# A nanobody against the helical face of a RelE/ParE toxin

The surface covered by this nanobody consisted of two helices and an adjoining N-terminal strand. It belonged to a RelE/ParE family toxin from a type II toxin-antitoxin system of Alphaproteobacteria.

Target sequence: MKFVFLPEAVEDIERLHDFLLARSPLAAEKAMLAIDDGIRRLLENPRAGIGMDVRPDYRQLFVRFGKSAYVLRYRIDEESETLVVVRVWHGREDRGA

Starting nanobody: QLQLVESGGGLVQPGGSLRLSCEASGFTFSLYRAGWYRQAPGKQRELVAGIHPGGEADYADSVKGRFTISRDNAKNTVYLQMNSLRPEDTAIYYCAKEELVLTLTSFYVAYYWGKGTPVTVSS

A model of the two together, with the target as the first chain:
């Protein structure tokens, strides 16, 4: 199985990285490694995330980072065998929809 | 080929000002976040300021209120205006392009660096 980021998810990753980089380059590196590890776990087990009531085709994986978590919102395109990462955010940002 | 060329560094007294420039070539500059980093002798390279394609900027806490990053996409140039300089601002300043690199199964952030321009703040 392979993955792609939607354009909004690319922007999310860049925003999250740049926020941390201005504070701690080490934290920025660890955050990217944690998110990448989360993606790798989903490629092995695409249904590891929690289903969403509002968007039943979407799932969310929580990736622990320090005292909080990153949330990976994704869907599975079974025809192309692709994990489509829709959004990424830090738990303090609360992306309800 | 991708190039980032810094200029504008030099020797300045504490409280003084400098304006750094970085000319980019070999890529579509307007599509990428660019940044200024610095490295003092014996220390790790650290982010000073970054600027998104649309002009939104972010700064390290140590330089907020004193430094201003800006970009001119028509000239493929990023600027760093440095005011109220302090001896602790002494470093080699590097321009950088950030790129999110995607493979089919992984991602990472890549950095492309200029040669650097030295800044010395000393009495």
């Amino acid at each position: 199985m392979k993955f792609v980021f939607l354009p909004e998810a690319v922007e999310d990753i860049e925003r999250l990285h740049d926020f941390l980089l201005a504070r701690s380059p080490l934290a920025a590196e660890k955050a990217m490694l944690a998110i990448d590890d989360g993606i790798r776990r989903l490629l092995e087990n695409p249904r590891a995330g929690i289903g969403m009531d509002v968007r039943p085709d979407y799932r969310q994986l929580f990736v622990r980072f320090g005292k909080s978590a990153y949330v990976l919102r994704y869907r599975i395109d079974e025809e192309s065998e692709t994990l489509v990462v829709v959004r990424v955010w830090h738990g303090r940002e609360d992306r309800g929809a | 080929q991708l190039q980032l060329v810094e200029s504008g560094g030099g020797l300045v007294q504490p409280g003084g000002s400098l304006r750094l420039s970085c000319e980019a070539s070999g890529f579509t500059f307007s599509l990428y976040r660019a940044g200024w980093y610095r490295q003092a002798p014996g220390k790790q390279r650290e982010l000073v300021a970054g600027i998104h394609p649309g002009g939104e900027a972010d700064y390290a806490d140590s330089v907020k209120g004193r430094f201003t990053i800006s970009r001119d996409n028509a000239k493929n140039t990023v600027y760093l205006q440095m005011n109220s300089l302090r001896p602790e601002d002494t470093a080699i300043y590097y321009c950088a392009k950030e790129e999110l690199v995607l493979t089919l199964t992984s991602f990472y952030v890549a950095y492309y660096w200029g040669k650097g321009t030295p800044v010395t703040v000393s009495s």

All structures, and the effect of every edit, were inferred from computational predictions rather than measured. Residues are numbered sequentially along each chain, not by an antibody scheme. Every edit was made in the binder, and each variant was compared with its parent, the best design up to that point.

## The CDR3 loop

The first variant combined T103I, L104I and S106R. The starting design could not be placed reliably on the target, so the old residues had no assignable contacts. This variant scored below its parent and was set aside. Its placement was also uncertain, leaving no structural explanation.

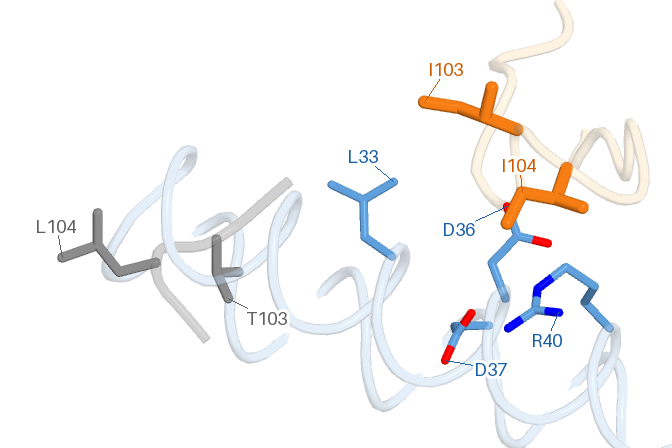
L104I and T103I near target Leu33, Asp36, Asp37 and Arg40, with the old binder laid onto the new pose, old side chains gray, new ones orange and target residues blue. Here and below, any dashes link polar atoms that lie close in one sampled model; the text follows the consensus of the predictions, so the two can differ.

V109F enlarged another CDR3 residue whose contacts were unknown. The edit was predicted to improve binding and was carried forward. The binder now had a defined placement, with Phe109 against target Ile13, Glu14, His17 and Met32. The ring probably bridged the two helices in a way that valine could not.

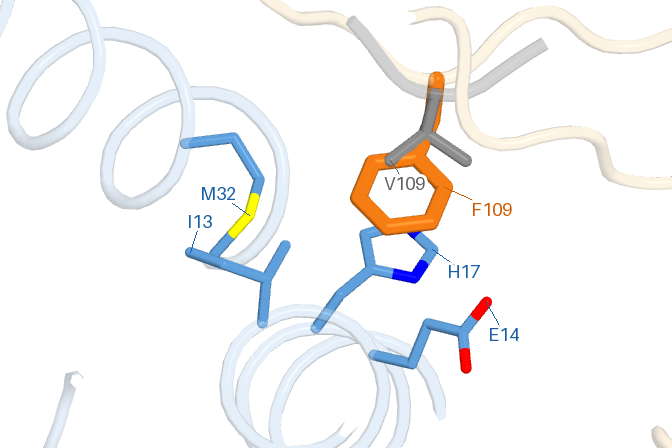
V109F with target Ile13, Glu14, His17 and Met32.

L104V shortened a leucine that rested on target Lys2 and shared a backbone-to-backbone hydrogen bond with target Phe3. The change was predicted to be neutral, and Leu104 stayed. Valine gave up the packing but kept the hydrogen bond, suggesting that the side-chain contact contributed little.

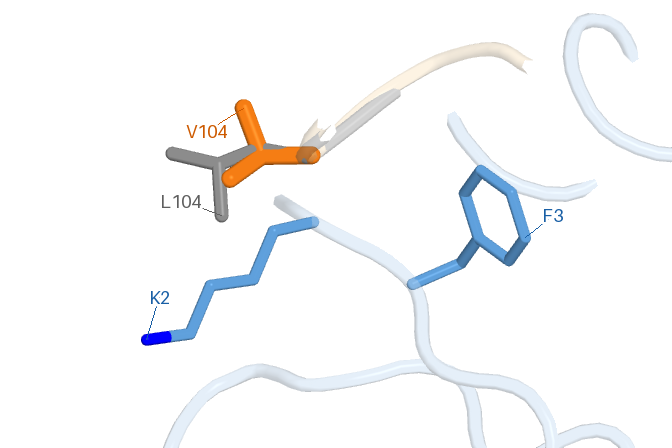
L104V beside target Lys2 and Phe3.

## Around target Asp18 and along the strand

In CDR2, D58Y replaced an aspartate that had no consistent contact with the target. The variant scored above its parent and succeeded it. Tyr58 lay against target Asp18, although binder Arg33 lost its packing there. The gain may have come from the ring's reach, the removal of a negative charge near an acidic surface, or both.

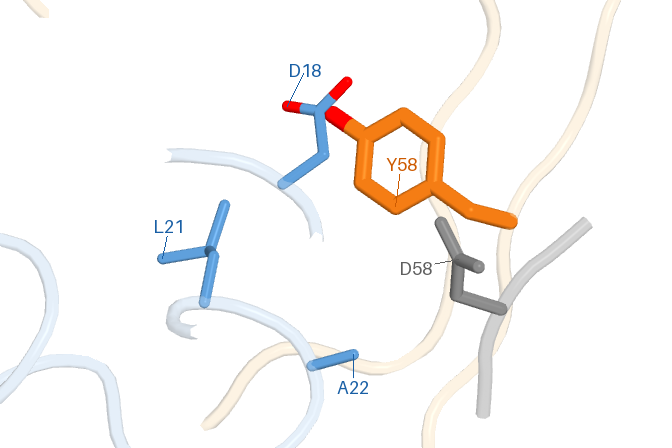
D58Y with target Asp18, Leu21 and Ala22.

H52R, E98K and L102I were introduced together. In the parent, His52 hydrogen-bonded to target Asp18, Glu98 grazed target His17 and Leu21, and Leu102 rested on target Phe5. The combination was predicted to boost binding greatly, and all three edits were kept.

Arg52 and Lys98 both formed salt bridges with target Asp18. Lys98 also hydrogen-bonded to target His17, which lost its bond to binder Tyr111, and Ile102 reached target Phe3 as well as Phe5. Binder Arg33 gained salt bridges to target Glu11 and Glu14. Better charge complementarity was a likely cause, although this variant could not apportion the credit.

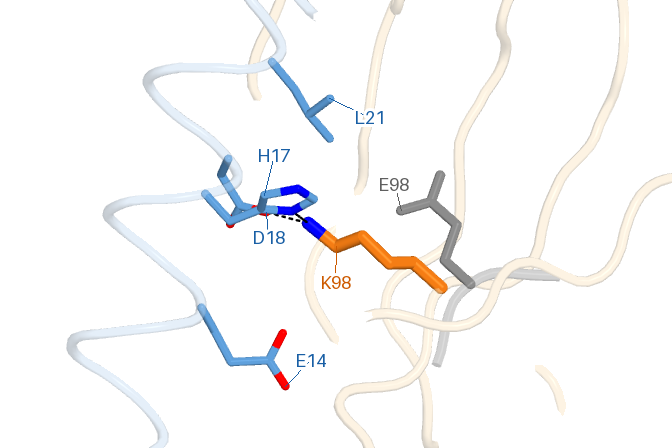
E98K among target Glu14, His17, Asp18 and Leu21.

The next variant carried Y58R, T105Y and F107M. Tyr58 had packed against and hydrogen-bonded to target Asp18, and Thr105 had touched target Leu43. Phe107 had occupied a pocket formed by target Phe5, Ile13, Met32, Ile35, Asp36 and Ile39. The variant scored far below the parent. The binder shifted, and although Arg58 paired with target Glu14 and Asp18, Met107 missed Ile13 and Ile39 in the pocket, while Tyr105 only brushed target Asp36. New salt bridges apparently could not offset the lost packing.

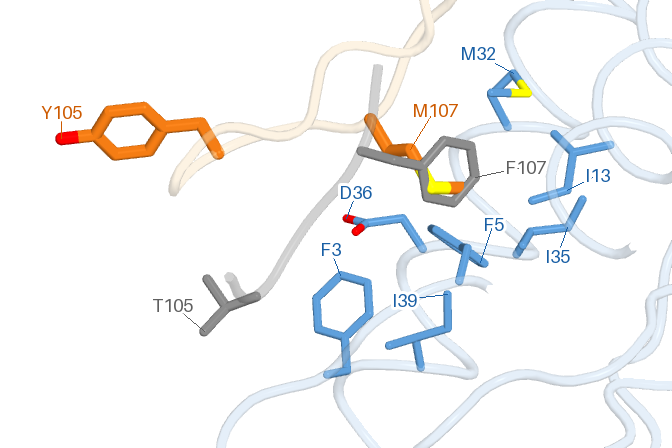
F107M and T105Y with target Phe5, Ile13, Met32, Ile35, Asp36 and Ile39.

G50F, R52S and I102P altered a glycine with no regular target contact, an arginine paired with target Asp18, and an isoleucine lying on target Phe3 and Phe5. Together they were predicted to be highly damaging. Phe50 met target Asp18, but Ser52 made no salt bridge and Pro102 retained only target Phe5. The lost charge, crowding by the new ring and proline's restricted backbone could each have contributed.

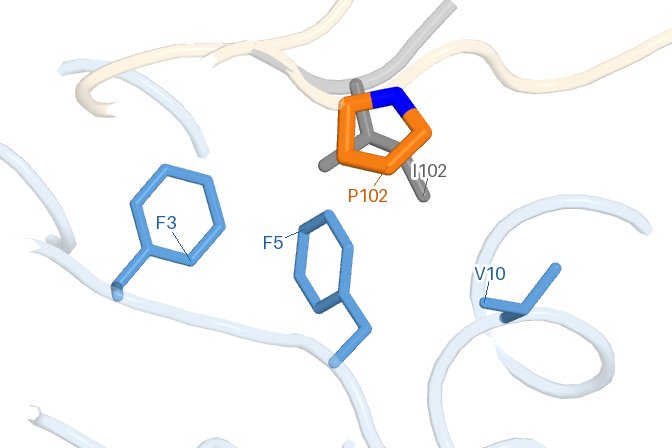
I102P near target Phe3, Phe5 and Val10.

Another variant joined R52Y, L104K and S106D. The old residues had engaged target Asp18, the target strand at Lys2 and Phe3, and target Asp36, respectively. These edits were predicted to diminish binding sharply. Tyr52 offered a hydrogen bond in place of the salt bridge, while Lys104 preserved the strand contacts. Asp106 paired with target Arg40 but sat close to target Asp36, which lost its hydrogen bond to the backbone of binder Phe107. Repulsion there and the loss of charge at position 52 were both plausible causes.

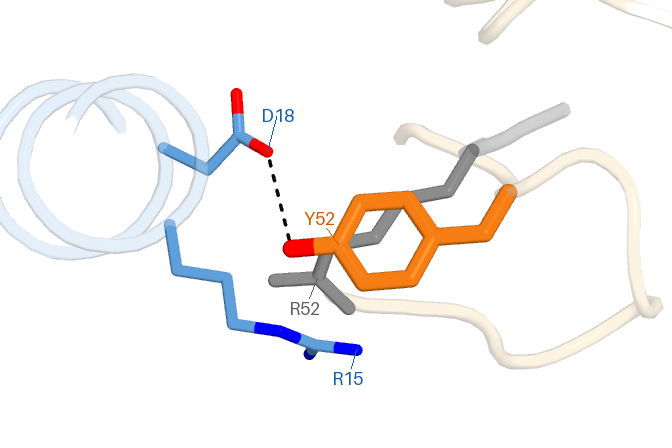
R52Y beside target Arg15 and Asp18.

## The rim and the space between the helices

Y59F removed the hydroxyl from a CDR2 tyrosine that only skimmed target Ala22. The variant scored level with the parent, which was retained. Phe59 made the same marginal contact, so the hydroxyl seemed to have little role at the interface.

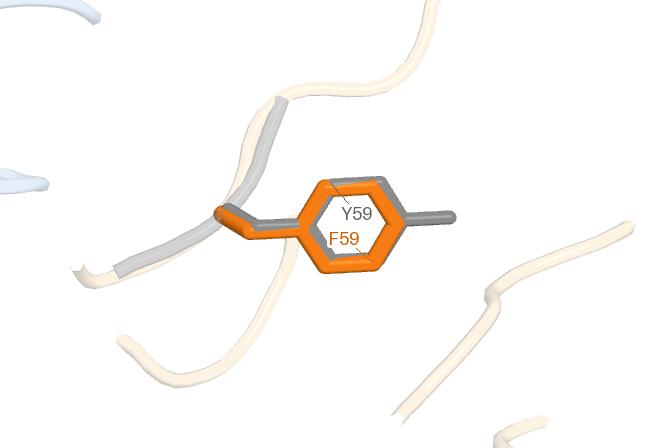
Y59F, with no target residue near enough to be drawn.

F109N put a small polar residue in place of the ring lying on target Ile13, Glu14, His17 and Met32. It was predicted to impair binding. Of those partners, Asn109 kept only His17, and binder Arg33 lost its salt bridge to target Glu11. Like the original valine, asparagine was probably too small to span the site.

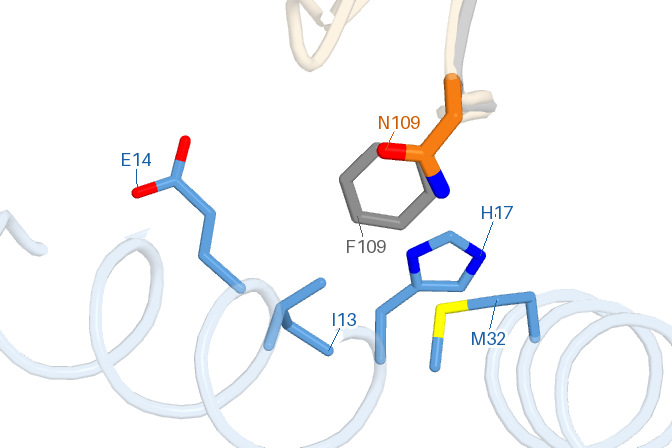
F109N with target Ile13, Glu14, His17 and Met32.

## The acidic helix

In CDR1, R33Y replaced an arginine that formed salt bridges with target Glu11, Glu14 and Asp18. The edit was predicted to be strongly deleterious. Tyr33 merely leaned on target Asp18, and binder Tyr58 lost its hydrogen bond to that residue. A neutral ring appeared unable to stand in for a positive charge amid the carboxylates.

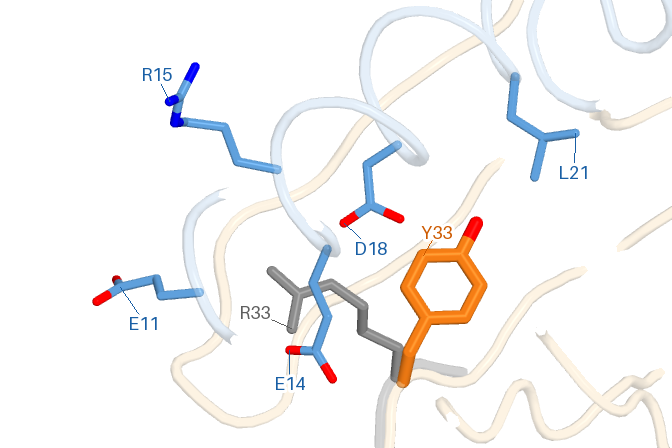
R33Y facing target Glu11, Glu14, Arg15, Asp18 and Leu21.

Y58N shortened the tyrosine that covered target Asp18 and hydrogen-bonded to it. This variant scored far below the parent. Asn58 scarcely reached that aspartate, and new salt bridges from binder Arg52 and Lys98 did not compensate. Since asparagine is uncharged, tyrosine's advantage over the original aspartate probably involved its size and reach, beyond simple charge removal.

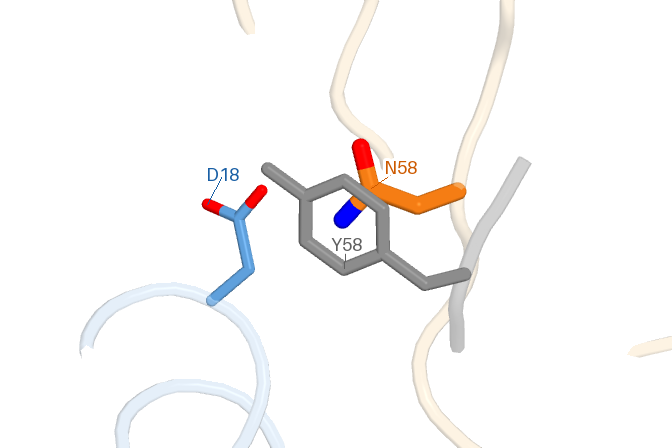
Y58N beside target Asp18.

## The hydrophobic pocket and its border

F107L put an aliphatic side chain in place of the ring seated in the target pocket between Phe5 and the helices. The edit was predicted to impair binding severely. Leu107 packed only against target Phe5 and Met32, and binder Leu104 lost its hold on the target strand. Hydrophobicity alone seemed insufficient, and an underfilled pocket may have disturbed the rest of the loop.

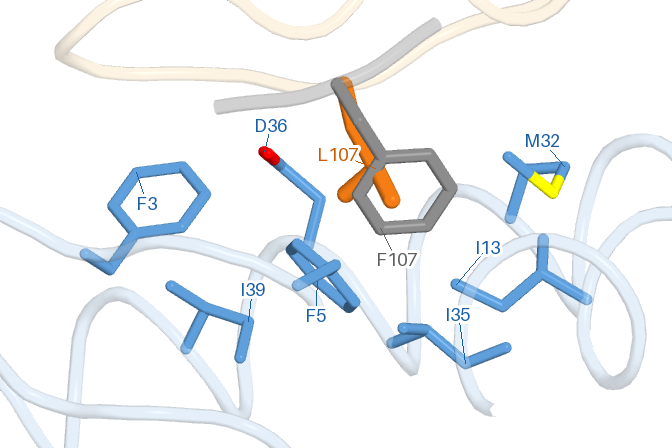
F107L among target Phe3, Phe5, Ile13, Met32, Ile35, Asp36 and Ile39.

F107H exchanged the same pocket-filling phenylalanine for a smaller, polar ring. This too was predicted to be very damaging. His107 added a hydrogen bond to target Asp36 but lost contact with target Ile13, Met32 and Ile39. Taken with the leucine result, this suggested that the pocket favored a side chain both large and nonpolar.

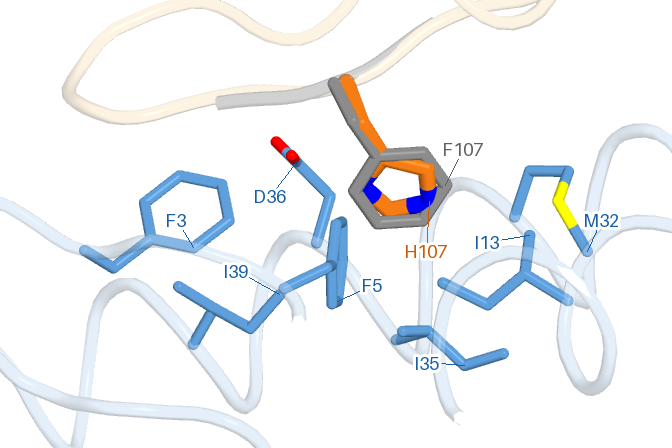
F107H among target Phe3, Phe5, Ile13, Met32, Ile35, Asp36 and Ile39.

L100V trimmed a CDR3 leucine that lay against target Ile13 and Glu14. The edit was predicted to be tolerated, with no clear gain, and was not adopted. Val100 retained only target Glu14. Losing target Ile13 may have mattered little because binder Phe107 and Phe109 also covered it.

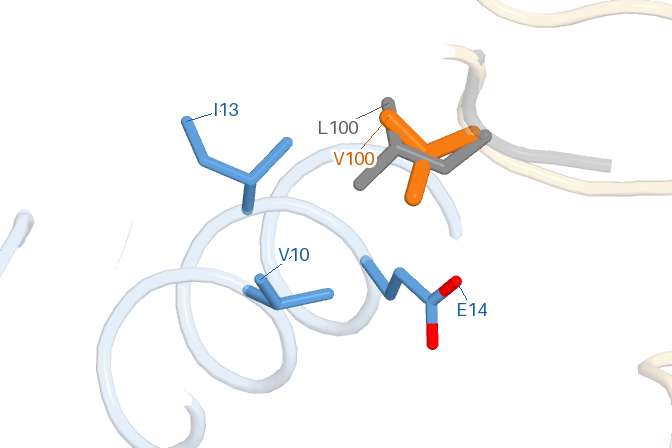
L100V near target Val10, Ile13 and Glu14.

## The partners of target His17 and Asp18

K98F replaced the lysine that hydrogen-bonded to target His17 and formed a salt bridge with target Asp18. Binding was predicted to diminish greatly. Phe98 rested on target His17 and Leu21 but made neither polar interaction, and binder Leu100 and Phe109 lost contact with target Glu14. The position seemed to favor a positive charge, which neither phenylalanine nor the original glutamate supplied.

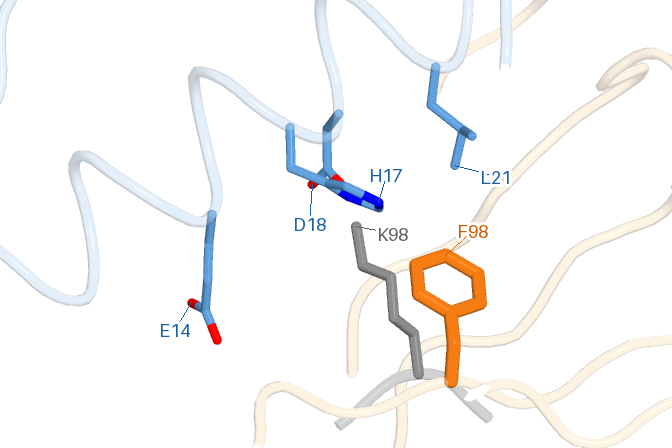
K98F with target Glu14, His17, Asp18 and Leu21.

R52S, now made alone, removed the arginine that paired with target Asp18 while lying near the like charge of target Arg15. The variant scored far below the parent. Ser52 made no lasting contact with the target, implying that the arginine's salt bridge and packing had outweighed any repulsion.

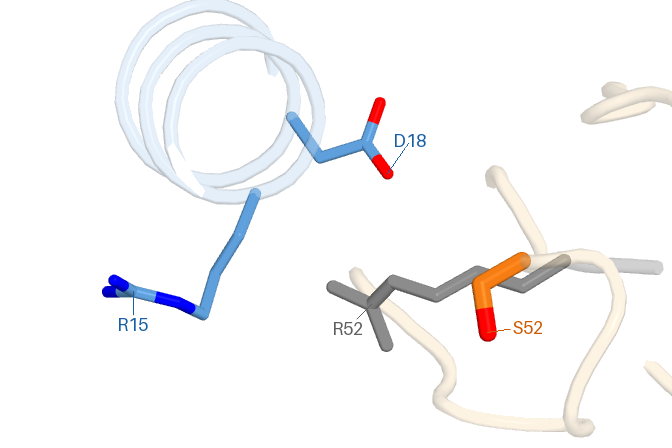
R52S beside target Arg15 and Asp18.

## The interface as a whole

The best design carried V109F, D58Y, H52R, E98K and L102I. It scored far above the starting nanobody, and its interface was predicted with confidence.

Final sequence: QLQLVESGGGLVQPGGSLRLSCEASGFTFSLYRAGWYRQAPGKQRELVAGIRPGGEAYYADSVKGRFTISRDNAKNTVYLQMNSLRPEDTAIYYCAKKELVITLTSFYFAYYWGKGTPVTVSS

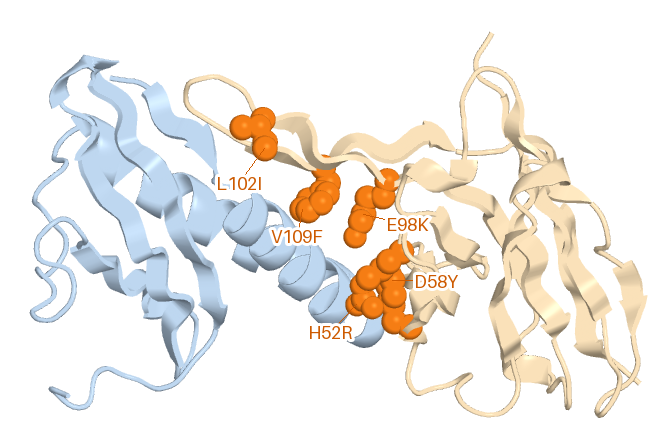
The final complex, with the target pale blue, the binder pale orange and the side chains that differ from the start as orange spheres.

The predictions favored a binder that met the target's acidic Glu11, Glu14 and Asp18 with long, positively charged side chains at positions 33, 52 and 98, supported by tyrosine at 58. On the neighboring nonpolar surface they favored phenylalanines, one at 107 to fill the pocket and one at 109 to span the helices. Binder Ile102 and the backbone of Leu104 engaged the target strand, and Ser106 hydrogen-bonded to target Asp36, although positions 102 and 106 were never varied alone.

Conservative edits at binder positions 59, 100 and 104 made little predicted difference. The predictions disfavored neutral replacements for the basic residues and smaller side chains at 58, 107 or 109, even when new hydrogen bonds or salt bridges appeared in exchange.